A nanobody against a bacterial DUF4864 domain-containing protein

The starting design was a 120-residue nanobody, modelled against a bacterial DUF4864 domain-containing protein with its three CDR loops and part of its framework facing the target.

Target sequence: MEITDRDRSEIRSVIERQIQAFQRDDAVSAFAFASLEIQTQFGTAEQFMQMVKIEYPAVYRPRSIIFEDVALVQGIPTQTVLLLSPNGTPFRAVYMMEKYSDGCWRIDGCYLVSIESKLI

Starting design: EVQLVESGGGLVQPGGSLTLSCAASGFTFSSYPMAWYRQAPGKKRELVAGITIAGNAVYDDSVKGRFTISRDNAKNSVYLQMNSLRAEDTAVYYCARLNFKLWGRATKVWGQGTLVTVSS

This is the structural model for those sequences.
Amino acid sequence: MEITDRDRSEIRSVIERQIQAFQRDDAVSAFAFASLEIQTQFGTAEQFMQMVKIEYPAVYRPRSIIFEDVALVQGIPTQTVLLLSPNGTPFRAVYMMEKYSDGCWRIDGCYLVSIESKLI
Amino acid sequence: EVQLVESGGGLVQPGGSLTLSCAASGFTFSSYPMAWYRQAPGKKRELVAGITIAGNAVYDDSVKGRFTISRDNAKNSVYLQMNSLRAEDTAVYYCARLNFKLWGRATKVWGQGTLVTVSS
Repeated sequence: MEITDRDRSEIRSVIERQIQAFQRDDAVSAFAFASLEIQTQFGTAEQFMQMVKIEYPAVYRPRSIIFEDVALVQGIPTQTVLLLSPNGTPFRAVYMMEKYSDGCWRIDGCYLVSIESKLI
Repeated sequence: EVQLVESGGGLVQPGGSLTLSCAASGFTFSSYPMAWYRQAPGKKRELVAGITIAGNAVYDDSVKGRFTISRDNAKNSVYLQMNSLRAEDTAVYYCARLNFKLWGRATKVWGQGTLVTVSS
């Protein structure tokens, strides 16, 4: 699979719109960007939103958002995003993306990796 | 031991119908979302239909209106009714149990698969 410039733009748009849905507490819209597998696993938009609020505060209420590059990781289109959590802790969010037969992209997973900073 | 056993595959003509069954054992069936995946030769395994713990169905757009997933918690079984079959539906079909994992990629338990061939 080759990731095109159009794919990069569409992946970024999906992630941005989901974060915007979290910021307005729109669980239904945020859940609609999830892959079919994620939707099957969580069952309802409310259950998904509660998981994000509790376990992913840097995604639920980021203080800053910086998109990095898209790469294939073990064949999976993966977008990394630098996020600053509400308490000021930096994370790298690793978004696993899935492209559907209609050309639309959805989020198949998100992992947070802590970024340790040295003070100078 | 967790086991998923698919049955009901076979050779069918275009426009025909098949019902796939998946018998589950070794876990509390009603506590897990279940799904049907398919893998055509040379292609990635893809989700076709998922069913939540509450019994709500999720479908890939390519099968909406033609396939119906259902579950019977009393029989520890999940079913896939496939109607209006097309040549492109030819694949090995796999039953899967989806494990809860936060927003990370879920671990799946797979059956051995059942072959569906749609051909004149």

All structures and binding outcomes here were computed predictions, and none was checked by experiment. Numbering runs sequentially along each chain and follows no antibody scheme.

Much of the binder rested on the target helix carrying L36, E37, T40 and Q41. Binder Y37 made a hydrogen bond to target E37, binder K108 formed a salt bridge with it, and binder L47 lay against target L36 and E37. In CDR3, W103 sat in a largely hydrophobic pocket and R105 touched target I76. Each trial was compared with the best design up to that point, called the parent sequence.

Trial 1 substituted T to L at position 52 in CDR2, where threonine lay against target T40. The prediction: a far worse binder. The variant had no reliable pose, and leucine was probably too bulky for a site so near the helix.

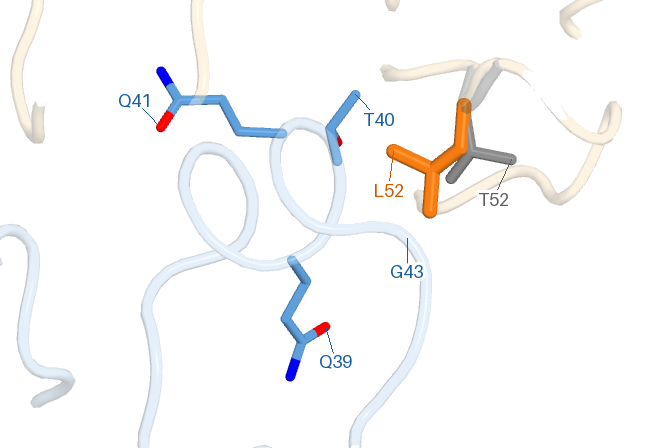
T to L at position 52, laid onto the parent's pose near target T40 and G43, with the old side chain gray, the new one orange and target residues blue. Here and below, any dashes link polar atoms that lie close in one sampled model; some don't hold up in repeat predictions, and the text doesn't count them.

Trial 2 tried P to Q at position 33 in CDR1, where proline touched target T40 and Q41. Binding held steady, per the model, and the parent sequence was kept. Glutamine retained both contacts and added a hydrogen bond to the backbone of target Q41, apparently without net benefit.

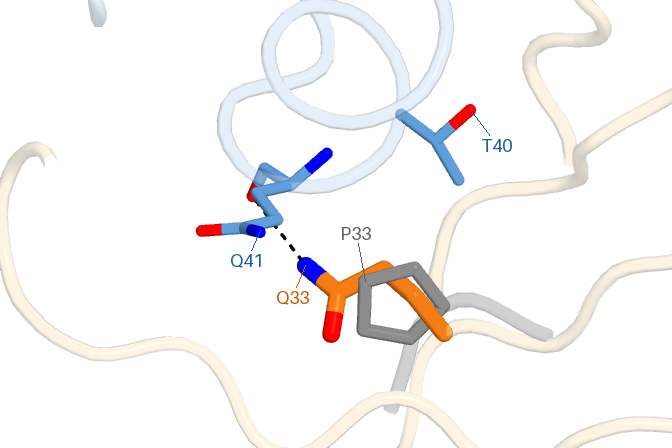
P to Q at position 33, beside target T40 and Q41.

Trial 3 substituted G to H at position 50 in CDR2, where glycine only grazed target T40. In short, binding was likely far worse. The model found no convincing placement. Glycine has no side chain, and a ring here may have taken space that the helix needed.

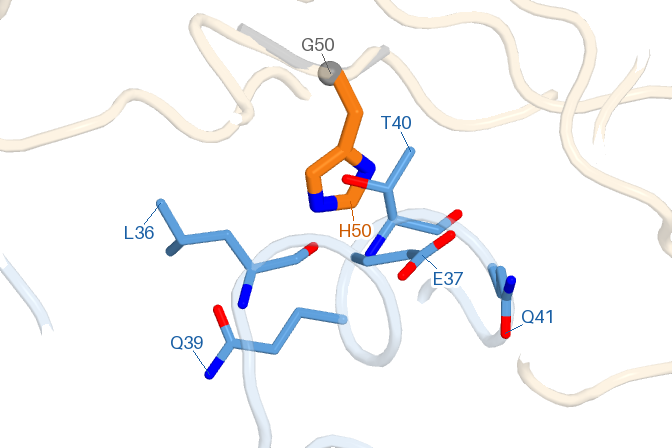
G to H at position 50, laid onto the parent's pose near target L36, E37 and T40.

Trial 4 combined V to F at position 58 in CDR2 with L to H at position 98 in CDR3. The valine had contacted target L36, and the leucine target T40. The variant was expected to fall far short of the parent sequence in binding. Its pose was uncertain. Either ring could have crowded the helix, but their effects could not be separated.

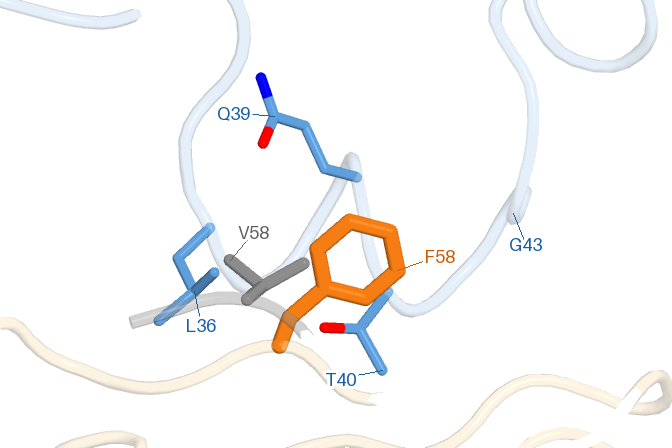
V to F at position 58, with target L36, Q39 and T40.

Trial 5 substituted P to D at position 33, replacing the proline against target T40 and Q41. The prediction: a worse binder. No dependable pose emerged, perhaps because partly burying a carboxylate is costly.

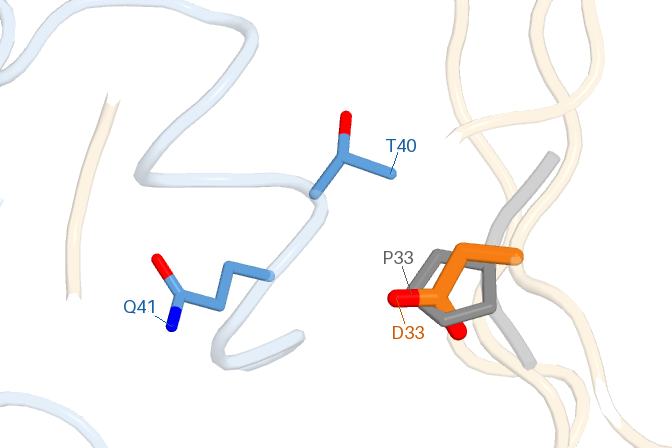
P to D at position 33, beside target T40 and Q41.

Trial 6 tried G to P at position 50 with K to R at position 101 in CDR3. The old residues had brushed target T40 and F42, respectively. Modelled binding dropped sharply, and the binder could not be placed reliably. Proline may have distorted the backbone at the start of CDR2, although the arginine could also have contributed.

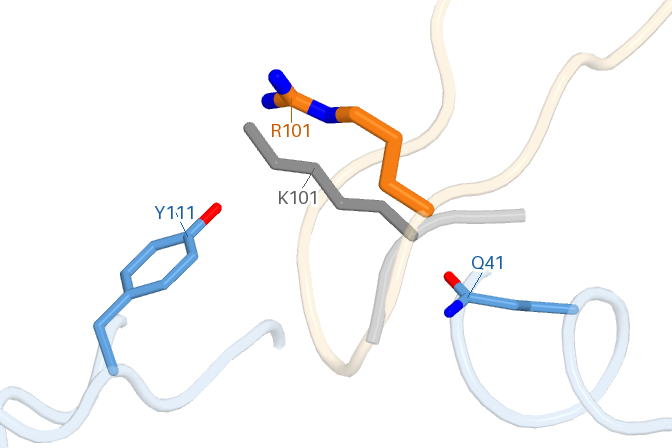
K to R at position 101, with target Q41 and Y111.

Trial 7 paired Y to V at position 59 in CDR2 with W to F at position 103. The tyrosine had scarcely reached target L36, while the tryptophan filled a pocket including target Q18, F22, F48, M51, Y56, I107 and C110. In short, there was likely no change in binding, and the parent sequence stayed. Phenylalanine still touched target F48, M51, Y56 and C110, but the other pocket contacts and a backbone hydrogen bond to C110 were lost. A smaller aromatic ring seemed adequate in this pairing.

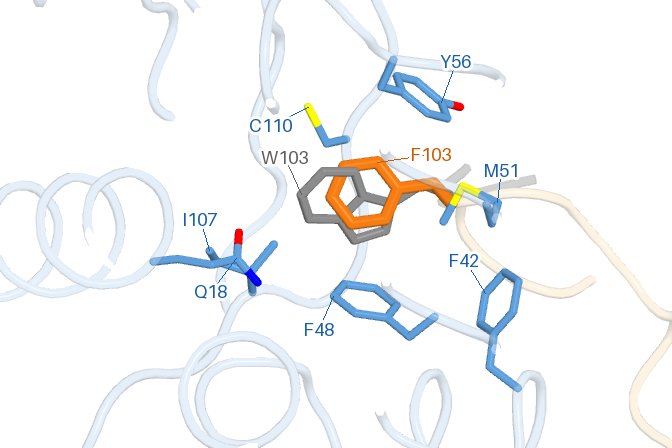
W to F at position 103, among target F48, M51, Y56 and C110.

Trial 8 substituted P to L at position 33, again replacing the proline beside target T40 and Q41. The variant was expected to bind less well than the parent sequence, and it had no trustworthy pose. Since glutamine had been tolerated, size alone was an unlikely cause. Leucine and aspartate both branch nearer the backbone, which may have fitted poorly.

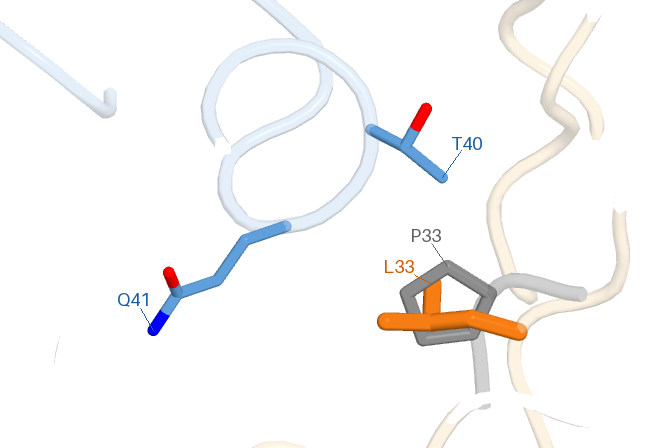
P to L at position 33, beside target T40 and Q41.

Trial 9 combined G to Q at position 50 with F to L at position 100 in CDR3. The glycine had grazed target T40, and the phenylalanine had rested on target Q41. The prediction: a far worse binder. No clear pose was found. Every replacement of G50 had now fared badly, suggesting a lack of room, though only histidine had been tested alone.

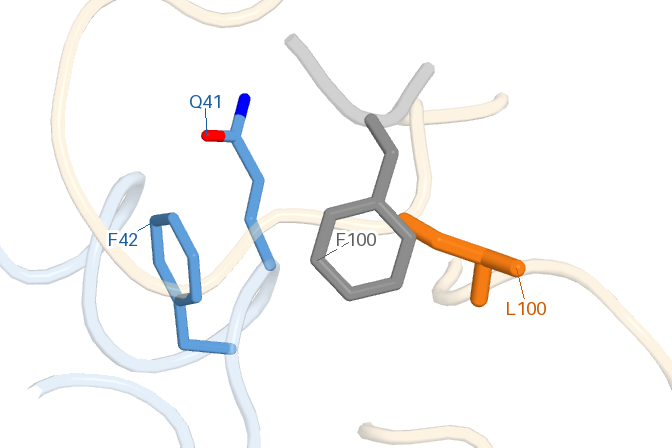
F to L at position 100, laid onto the parent's pose near target Q41 and F42.

Trial 10 tried T to S at position 52, where threonine pressed against target T40. Binding rose greatly, per the model, and this variant became the parent sequence. Serine only skimmed target T40, Q41 and G43, while binder N56 gained a contact with target G43. Removing a methyl group probably let CDR2 settle more comfortably, consistent with the poor result for leucine.

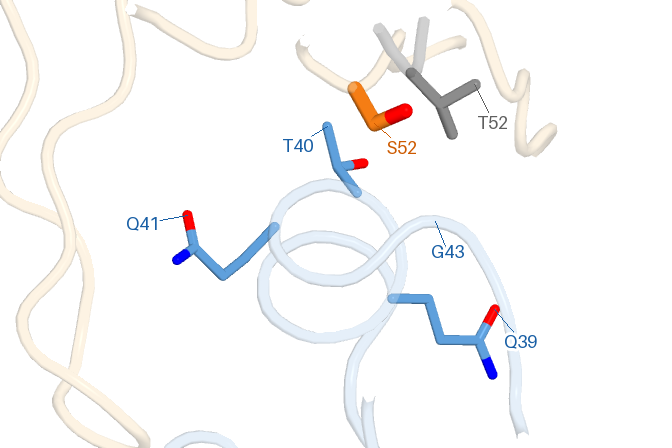
T to S at position 52, with target T40, Q41 and G43.

Trial 11 substituted F to L at position 100 alone. In the new parent sequence, this phenylalanine touched target E37, I38 and Q41. In short, binding was likely unchanged, and the substitution was not kept. Leucine retained only target Q41, and binder Y37 lost its hydrogen bond to target E37. New contacts from binder K101 to target Q41 and binder L102 to target M51 may have compensated. This tolerance pointed to position 50 as the trouble in trial 9, although the parent differed.

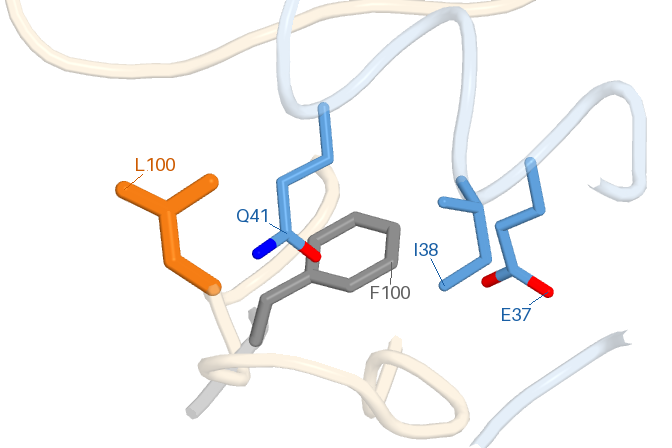
F to L at position 100, with target E37, I38 and Q41.

Trial 12 paired W to M at position 103 with A to R at position 106, both in CDR3. The tryptophan had occupied the pocket, and the alanine had just reached target E37. The variant was expected to roughly equal the parent sequence in binding and was not carried forward. Methionine lay against target Y111 instead of the pocket, arginine found no steady partner, and binder L102 gained contacts with target I38 and F42. The loop may have rearranged, but the contacts did not explain why leaving the pocket cost so little.

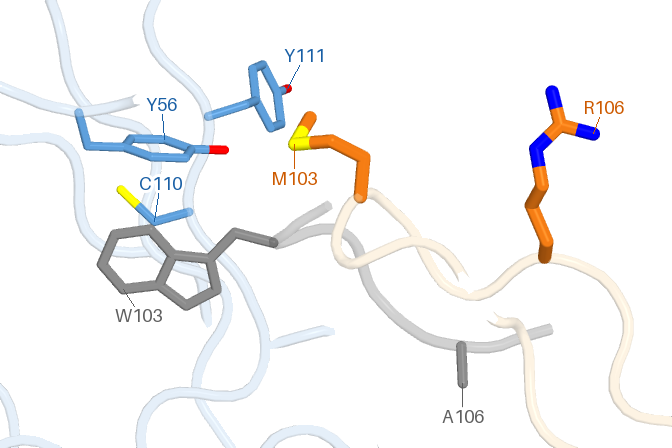
W to M at position 103 and A to R at position 106, with the old binder laid onto the new pose near target Y56, C110 and Y111.

Trial 13 combined N to D at position 56 in CDR2 with L to A at position 102 in CDR3. The asparagine had touched target G43, and the leucine target E55. The prediction: a worse binder. Aspartate kept the G43 contact, whereas alanine only brushed target Q41 and F42. The added charge, the lost packing or both could have been responsible.

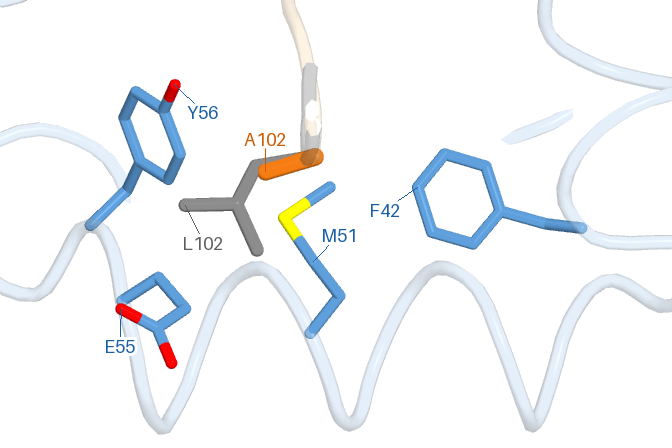
L to A at position 102, with target F42, M51 and E55.

Trial 14 tried V to S at position 58 with F to K at position 100. The valine had lain against target Q39 and T40, and the phenylalanine against target E37, I38 and Q41. Modelled binding held steady, and the parent sequence remained. Both new residues touched the helix only lightly. A contact from binder P33 to target T40 and a backbone hydrogen bond from binder G104 to target Q41 may have offset the loss.

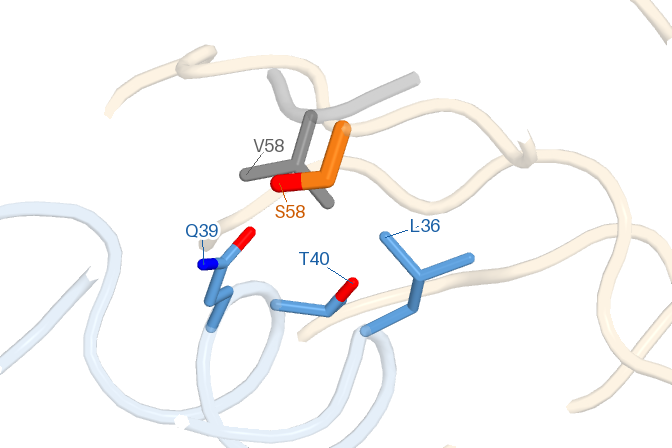
V to S at position 58, with target L36, Q39 and T40.

Trial 15 paired S to R at position 52 with W to Y at position 103. The serine had skimmed target T40, Q41 and G43, and the tryptophan had filled the pocket. In short, binding was likely far worse. Arginine made hydrogen bonds to the backbone of target Q39 and F42, and tyrosine stayed in the pocket and bonded to target Q18, but binder N56 lost target G43. Bulk at position 52 would fit the earlier results as a cause, though neither substitution was isolated.

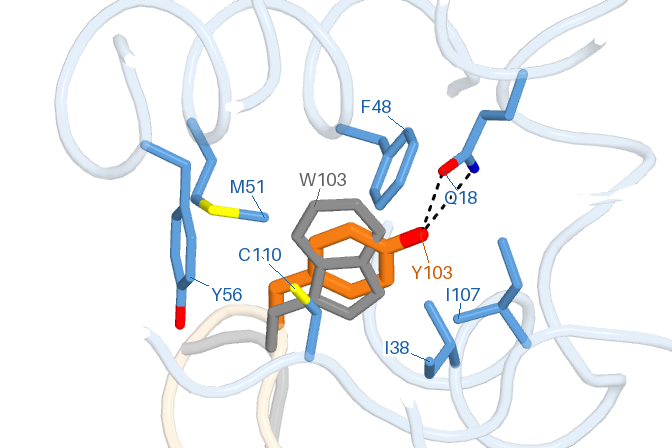
W to Y at position 103, among target Q18, F48, Y56 and C110.

Trial 16 combined L to G at position 102 with G to Q at position 104 in CDR3. The leucine had contacted target E55, and the glycine had grazed target I38 and D108. The variant was expected to surpass the parent sequence in binding, and both substitutions were kept. The new glycine brushed target Q41 and F42, while glutamine lightly touched target I38, Q41 and the strand from D108 to Y111. Relocating the flexible glycine may have helped the loop fit around W103, but neither change could be credited alone.

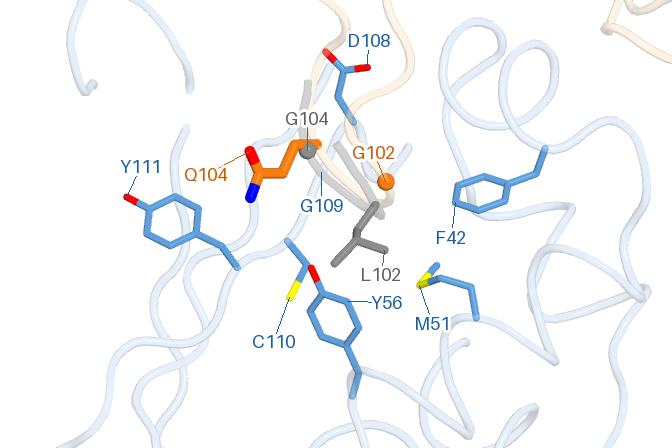
L to G at position 102 and G to Q at position 104, with target F42 and D108 through Y111.

The best design overall came from trial 16 and was predicted to bind far better than the start, with a confidently modelled interface. It carried T to S at position 52, L to G at position 102 and G to Q at position 104.

Final design: EVQLVESGGGLVQPGGSLTLSCAASGFTFSSYPMAWYRQAPGKKRELVAGISIAGNAVYDDSVKGRFTISRDNAKNSVYLQMNSLRAEDTAVYYCARLNFKGWQRATKVWGQGTLVTVSS

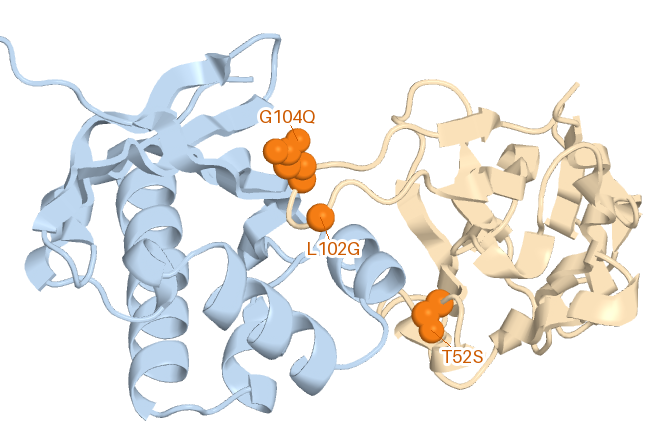
The final complex, with the target pale blue, the binder pale orange and side chains that differ from the start as orange spheres.

The predictions favored a binder that lay close along the target helix while reaching into the pocket. In the final model, binder Y37 and K108 gave target E37 a hydrogen-bond donor and a positive partner, and the hydrophobic binder residues L47, V58, L98 and F100 covered the helix. Binder N56 met target G43, and binder R105 formed a salt bridge with target D108. Binder W103 filled the pocket, although variants with phenylalanine or methionine there fared about as well, and position 100 was also tolerant.

The clearest predicted preference was for small residues in CDR2, with glycine at 50 and serine at 52. The models also favored proline or glutamine at 33, and glycine at 102 together with glutamine at 104. They argued against bulk at 50 or 52, aspartate or leucine at 33, rings at both 58 and 98, and aspartate at 56 combined with alanine at 102.